The target was spermine synthase from Paenibacillaceae.

Target sequence: MAKEISKYSEIAVYEAAQLYGETGRFRFLQFGEDAVQGAVDLRRPERIVLEYPRAIMALMEHGSPAFRDVFIIGHGIGTLAAHYPEKRFVTAELDDKVVELSRAFFGYAGDNVIVGDGRKVLEQQVSGSLDYIVLDAFTKEGTPPHLTTLEFFAAVREKLRPRGAVILNLMGRPAGDKRIGPVYTTLREVFPYARAFYLPDRDAAEASGLRNILLVGSGCGIETPGSRNMAGFVELEIEPGYILRDRRPRGQAEDTGI

Starting nanobody, numbered sequentially like the target: QVQLQESGGGLVQAGGSLRLSCAASGSGFRFYDMGWYRQAPGKLRELVAAIGSGGSIQYADSVKGRFTISRDNAKNTVYLQMNSLKAEDTAVYYCNANRLRGRLLSDYWGQGTQVTVSS

A model of the two together, with the target as the first chain:
């Protein structure tokens, strides 16, 4: 195991002998006390352990079987990019310690990670060049606010091909969540088609707790695989919220999380 | 939230047996993956045995054939039957419960119970 303190968070690498109803040897990249950013099965390294990367893969493959160009905000251990070595992935990661740990403990071999703010790096991409943009940025304070605004989603749409899509991995409650509604409503202002999915908990006592919520936005209709092909994710109805904007209407006063 | 309490430790002669219990309080025990770990003075904590919520079982090589892990979901309890005890089994034994739901990890540890094997 390892513990490191970056300028952004406490980051730890842990192992466990038991996970997901199984026994084995599992390794995690963890922020703080309970936020896992990636996991690997050391006995079966090709296995995609966490549900949300499997759901994102299913969405991408079903929506565009021939997709090639993907931009990711938030590296974790590099699970998505590593799964598709023949495709063109570029990842923005704010914390260079995350990239170092992904290589040292999780075997990430790619050189396609740009250390920097996800919004700034995205703005440097060629317009109309991306099949998918995946937001998988998570800090101890949640999803960075500058990555969920109307102005940000407009930049996302500019970088996507006409049939492209944005996929957001958020943490929230499936009902009454004060952050998910506004993000979804803001996404819908930019993308005429949007769908939401969440991962139910098998324990009824946890039915209202935090979990992964995937939001998908596109200029085209969003086709998805059936629920059994979404790693347990099911569709979620989102109550509308208010529009999220950059704090300064004329500028980019929050263009970094620093 | 889960709280774990170990019991059943003590002093035993080499070749003897002990049965450890770990009682869990809180909800959702049947969804947790359970493990027994041990730590001798000056050594790192090591796996002894693990039992998944799906029923799979794993033992450390050093205890295979001598130790048996089991669980009773109706009693919210995991057990470690330790037979043919050796001096090198002397350690504090910890119960662990974990569950990963998406990116949220629930990871709980008991306070431990001392096992001392005299020769």

All structures and binding changes described here were computed from modelled interfaces rather than measured.

## Candidate 1

With p.Ser56Arg in CDR2 and p.Gly102Arg in CDR3, the nanobody scored far below the starting design, the first baseline. Ser56 had hydrogen-bonded to the backbone of target Thr23, and Gly102 had lain near target Glu51, Leu199 and Asn212. The mutant could not be placed reliably, so crowding by either arginine was only a possibility.

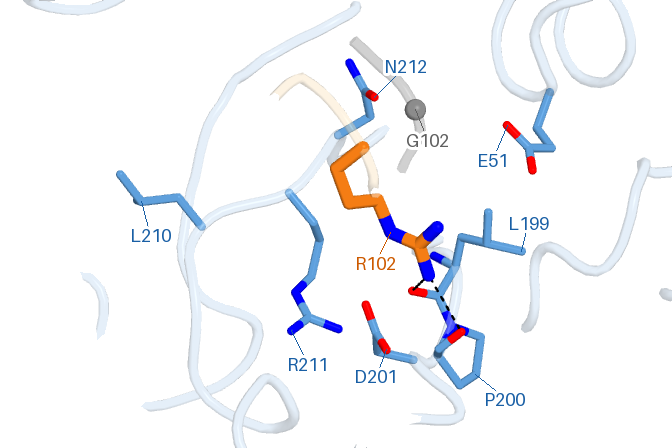
The p.Gly102Arg site near target Glu51, Leu199 and Asn212, with the old side chain gray, the new one orange and target residues blue. Here and below, any dashes link polar atoms that lie close in one sampled model; only those that persist from model to model count as bonds in the text.

## Candidate 2

The pair p.Ser53Val and p.Arg103Lys greatly underperformed the baseline in silico. Lys103 kept the salt bridge to target Asp136 but lost arginine's packing against target Phe138. Val53 only grazed the target, while its neighbour Gly54 lost a backbone hydrogen bond to target Gly21.

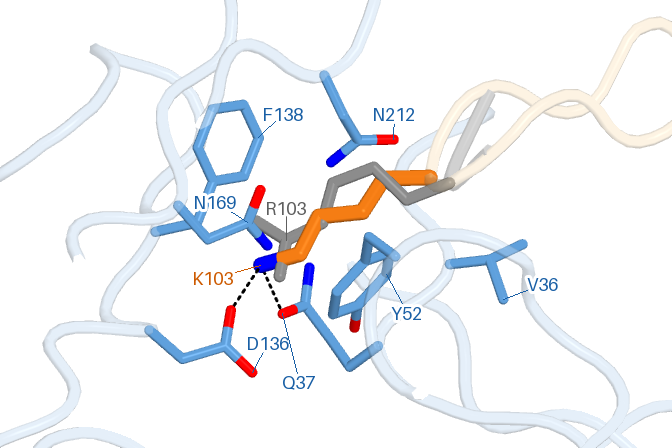
The p.Arg103Lys site with target Tyr52, Asp136 and Phe138.

## Candidate 3

Combining p.Gly54Arg and p.Asn98Leu strengthened predicted binding. In CDR2, Arg54 added a salt bridge to target Glu22 and a hydrogen bond to the target's Tyr20 backbone. In CDR3, Leu98 gave up asparagine's hydrogen bond to target Gln18 but extended its packing to target Leu19. Either charge pairing or nonpolar burial could have helped, and both mutations entered the baseline.

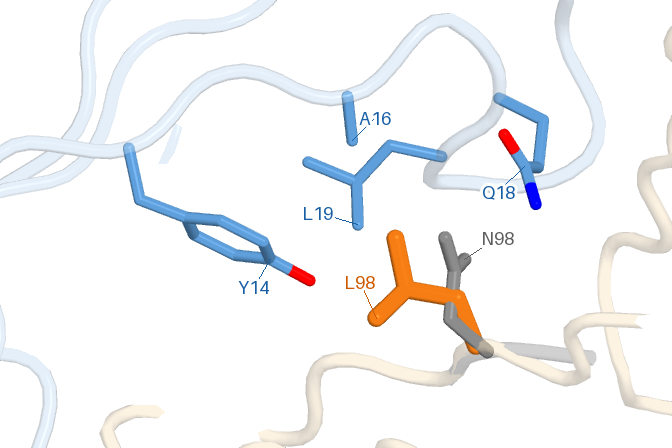
The p.Asn98Leu site with target Gln18 and Leu19.

## Candidate 4

A candidate carrying p.Arg103Lys and p.Leu104Ser was predicted to bind more weakly than the baseline. Lys103 again paired with target Asp136 but no longer packed against target Met171. The small, polar Ser104 lost leucine's contacts with target Met171 and Leu210, probably leaving this hydrophobic patch poorly covered.

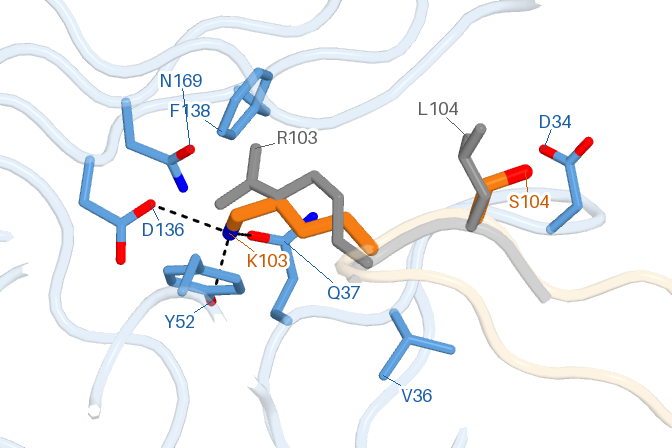
The p.Arg103Lys and p.Leu104Ser sites with target Asp34, Asp136 and Phe138.

## Candidate 5

Together, p.Phe31Gly and p.Leu105Tyr were expected to hurt considerably. Removing the CDR1 ring abolished its packing against target Arg202 and Asp203. Tyr105 reached target Phe28 and Gln30, but lacked the backbone hydrogen bond that leucine had made with target Asp34. A larger side chain may have cost the loop its main-chain fit.

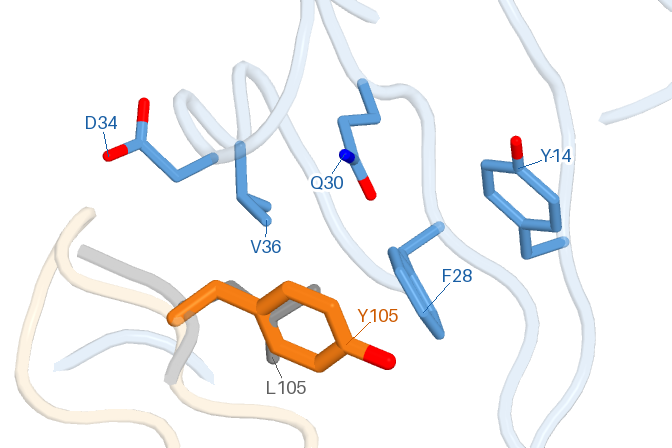
The p.Leu105Tyr site with target Phe28, Gln30 and Asp34.

## Candidate 6

With p.Gly52Ser and p.Asp107Asn, the design outperformed the baseline in silico. Where glycine had made little contact, Ser52 hydrogen-bonded to the backbone of target Gly21 and packed against that residue and Glu22, although Arg54 lost its hydrogen bonds to this loop. Asn107 only brushed target Tyr14, Phe28 and Gln30, but removing a negative charge may have suited a surface with nearby acidic residues. Both mutations were kept.

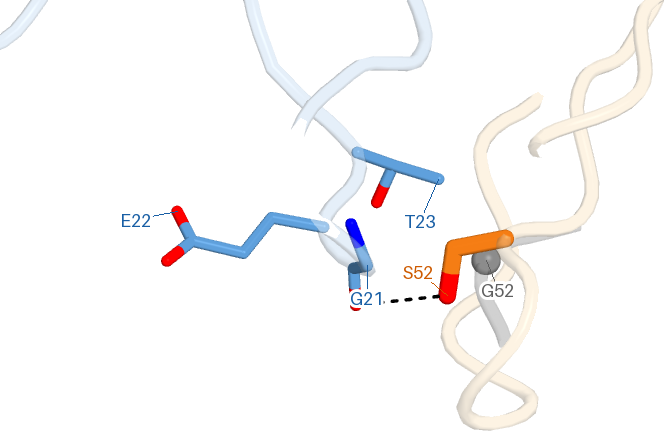
The p.Gly52Ser site with target Gly21, Glu22 and Thr23.

## Candidate 7

Predicted binding was much weaker with p.Leu98His and p.Arg103Tyr. His98 traded packing on target Leu19 for contacts with target Tyr14 and Ala16. Tyr103 still lay against target Phe138 and Met171 but could not form the Asp136 salt bridge. The binder's framework Tyr37 also lost its hydrogen bonds to target Ala17 and Gln18, suggesting a wider disturbance.

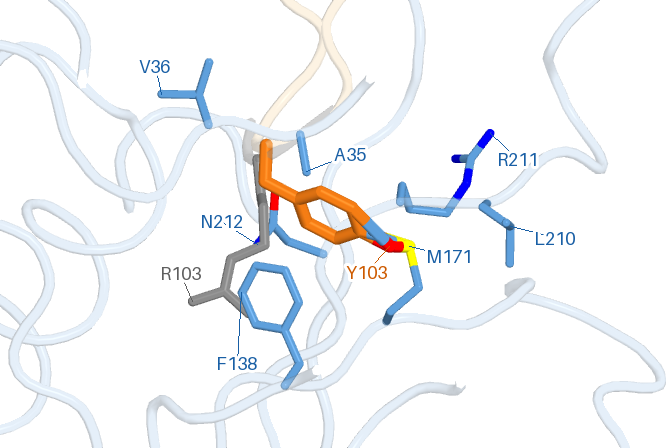
The p.Arg103Tyr site with target Phe138, Met171 and Asn212.

## Candidate 8

The mutations p.Arg54Ser and p.Ser56Pro scored level with the baseline, which was retained. Ser54 hydrogen-bonded to the backbone of target Gly21 and removed a positive charge near target Arg202. Pro56 still packed against target Thr23 but had no hydroxyl to bond with it. Small gains and losses may have cancelled.

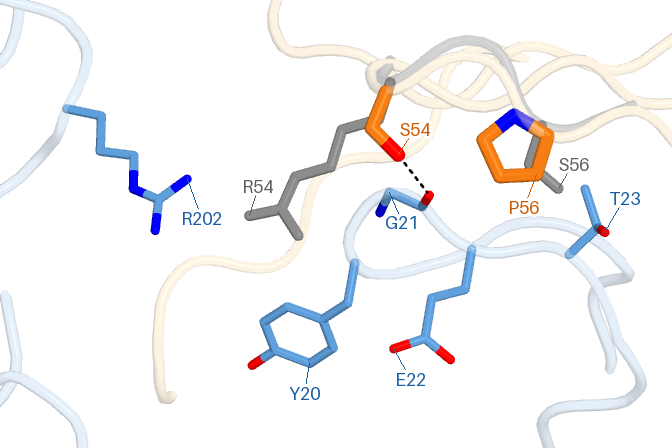
The p.Arg54Ser and p.Ser56Pro sites with target Gly21, Thr23 and Arg202.

## Candidate 9

Introducing p.Leu98Gln and p.Leu104Lys weakened predicted binding sharply. Gln98 lost leucine's packing against target Gln18, Leu19 and Phe28, while Lys104 left target Met171 and Leu210 for a salt bridge with target Asp34. Binder Tyr37 again lost its hydrogen bonds. The new ion pair apparently could not offset these losses.

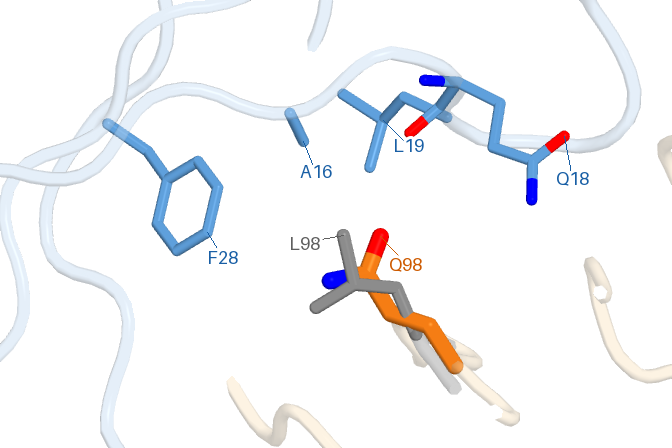
The p.Leu98Gln site with target Gln18, Leu19 and Phe28.

## Candidate 10

The combination of p.Phe31Leu and p.Arg103Gln left predicted binding essentially unchanged and was not kept. Leu31 packed against target Asp203, though not Arg202. Gln103 lost the Asp136 salt bridge but preserved the backbone bonds and hydrogen-bonded through its amide to target Asn169 and Asn212. A neutral polar network thus seemed able to replace the charge pair.

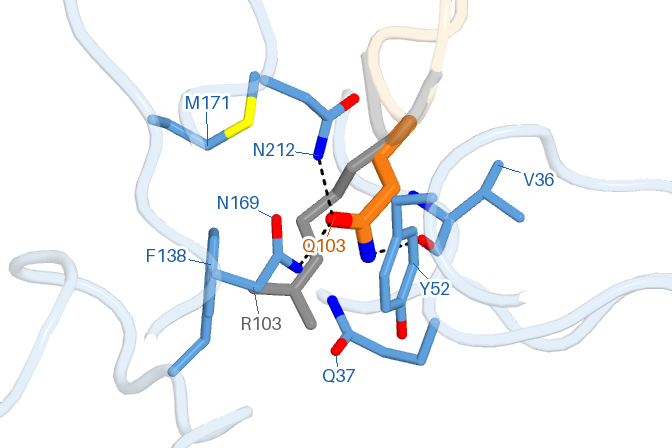
The p.Arg103Gln site with target Val36, Asn169 and Asn212.

## Candidate 11

With p.Phe31Tyr and p.Ser56Leu, the candidate performed on a par with the baseline in silico and was set aside. Tyr31 packed against target Arg202 and Asp203 as phenylalanine had. Leu56 lost serine's hydrogen bond and packing with target Thr23, a further sign that this bond was dispensable.

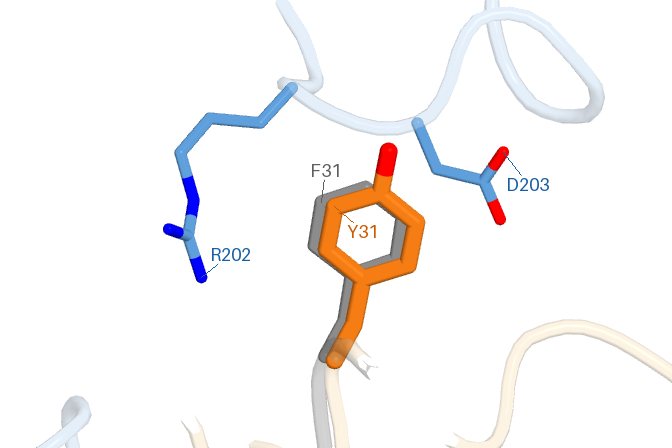
The p.Phe31Tyr site with target Arg202 and Asp203.

## Candidate 12

The pair p.Gly35Lys and p.Asn107Tyr scored far below the baseline. Like the residues they replaced, both made only glancing contacts, Lys35 with target Ala17 and Gln18 and Tyr107 with target Gln30. However, binder Tyr37 lost its hydrogen bonds and binder Asp33 its packing on target Leu19. The long CDR1 lysine may have disturbed the fit around target Gln18.

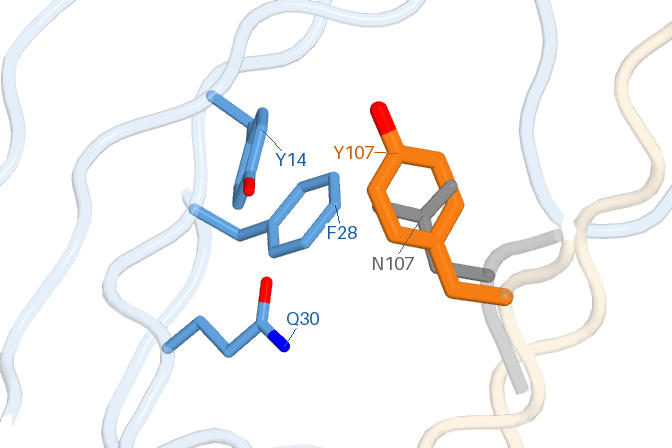
The p.Asn107Tyr site with target Tyr14, Phe28 and Gln30.

## Candidate 13

A design bearing p.Met34Glu and p.Ala50Trp was predicted to bind far more weakly. Ala50 had rested against target Ala17; Trp50 instead packed against and hydrogen-bonded to target Gln18, while binder Tyr37 lost its bonds to both. Glu34 made no lasting contact, but since this position usually faces a nanobody's core, its charge may also have been disruptive.

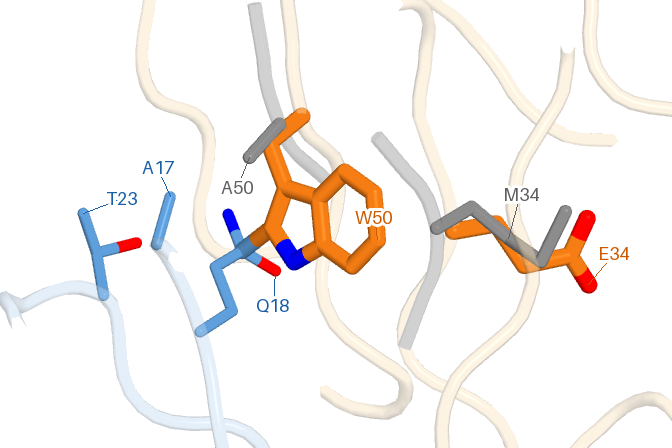
The p.Ala50Trp and p.Met34Glu sites with target Ala17 and Gln18.

## Candidate 14

Pairing p.Phe31Leu with p.Leu100Ile was expected to help. Leu31 kept the packing against target Arg202 and Asp203, and binder Ser27 gained a hydrogen bond to Asp203. Ile100 exchanged target Leu50 for Phe28, still touched Leu19, Tyr20 and Val36, and added a backbone hydrogen bond to Tyr20. Its branched shape may have fitted this hydrophobic patch better, although it was never tried alone. Both mutations joined the baseline.

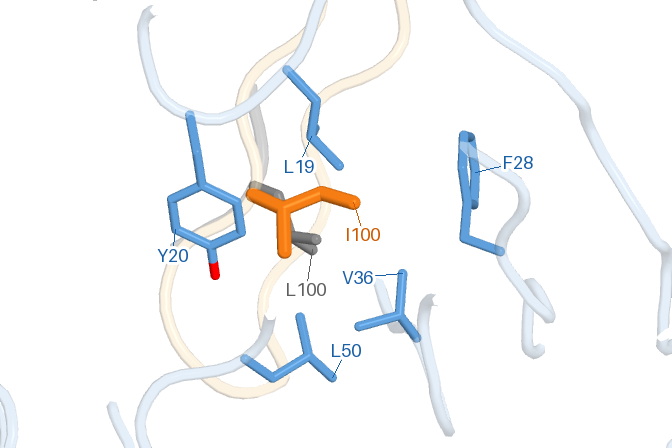
The p.Leu100Ile site with target Leu19, Tyr20, Phe28, Val36 and Leu50.

## Candidate 15

With p.Ser52Gln and p.Leu104Val, the nanobody underperformed the baseline badly in silico. The longer Gln52 hydrogen-bonded to the backbone of target Glu22 instead of Gly21, and the shorter Val104 only skimmed target Met171, against which leucine had packed. Side-chain length plausibly mattered at either site.

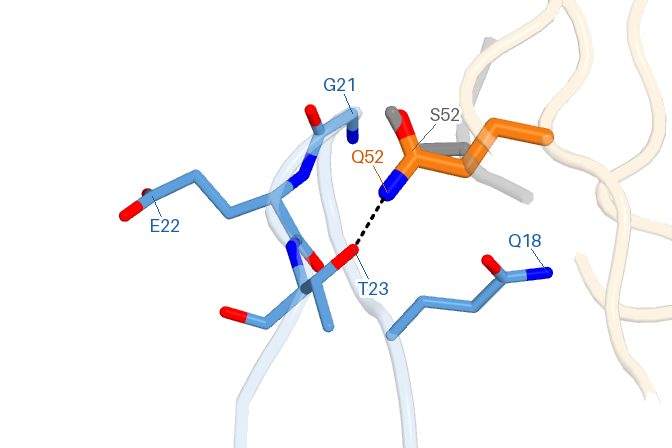
The p.Ser52Gln site with target Gln18, Gly21 and Glu22.

## Candidate 16

Predicted binding was weaker with p.Arg54Gly and p.Asn107Glu. Gly54 lost arginine's packing against target Gly21, and nearby Ser56 lost its hydrogen bond to target Thr23. Glu107 lacked even asparagine's light contacts and restored a negative charge, which may have been unfavourable here.

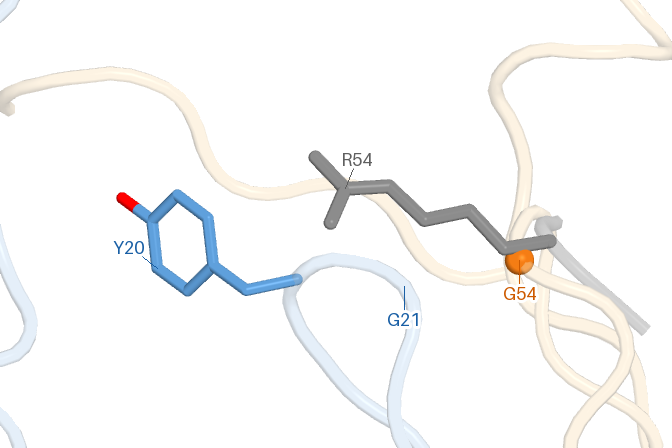
The p.Arg54Gly site with target Tyr20 and Gly21.

## Candidate 17

The mutations p.Arg99Lys and p.Leu105His scored far below the baseline. Lys99 preserved the salt bridge to target Asp201, although binder Arg101 switched from that residue to target Glu51 and Ile100 lost its backbone bond to target Tyr20. His105 stayed bonded to the backbone of target Asp34 and gained a hydrogen bond to Gln30, but lost packing on Phe28 and Ala35. These shifts did not clearly explain so large a drop.

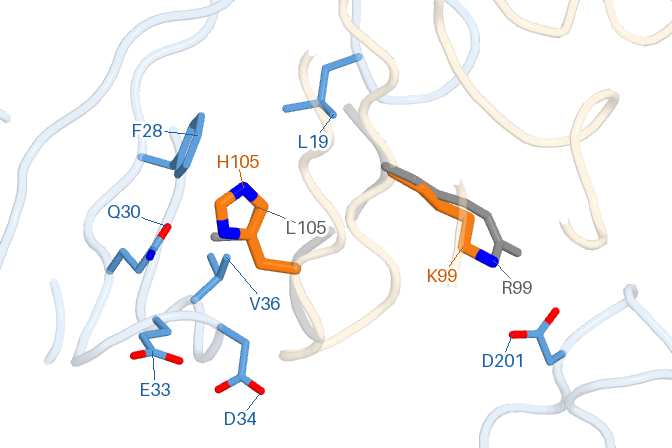
The p.Leu105His and p.Arg99Lys sites with target Phe28, Gln30, Asp34 and Asp201.

## The final design and the target's preferences

Candidate 14 was the best overall, carrying p.Phe31Leu, p.Gly52Ser, p.Gly54Arg, p.Asn98Leu, p.Leu100Ile and p.Asp107Asn. It had a confidently modelled interface and was predicted to bind far more tightly than the starting nanobody.

Final sequence: QVQLQESGGGLVQAGGSLRLSCAASGSGFRLYDMGWYRQAPGKLRELVAAISSRGSIQYADSVKGRFTISRDNAKNTVYLQMNSLKAEDTAVYYCNALRIRGRLLSNYWGQGTQVTVSS

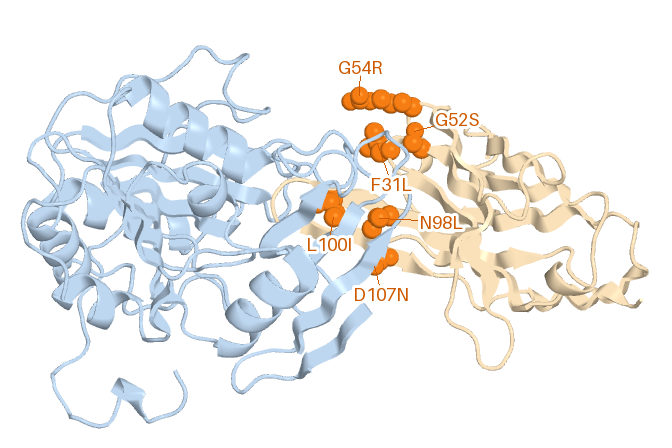
The final complex, with the target pale blue, the binder pale orange and the side chains that differ from the start as orange spheres.

Although mutations always came in pairs, the predictions favoured a consistent pattern. In CDR3, they preferred aliphatic residues: Leu98 and Ile100 against target Leu19 and Phe28, Leu104 against target Met171, and Leu105 with its backbone bonded to target Asp34. Binder Arg99 and Arg101 paired with target Asp201. Position 103, its backbone bonded to target Val36 and Asn212, accepted arginine or glutamine, whereas candidates with lysine or tyrosine fared worse.

Along the target loop from Ala17 to Gly24, the predictions favoured small binder residues at 35, 50 and 52, leaving Asp33 and Tyr37 free to hydrogen-bond. Binder position 31 accepted leucine or an aromatic ring, 54 arginine or serine, and 56 serine, proline or leucine, while 107 did best as asparagine. The changes to avoid, on these predictions, were polar or shorter replacements for the CDR3 leucines, rings at 105, bulk at Gly102 or beside target Gln18, and anything that cost Tyr37 its hydrogen bonds.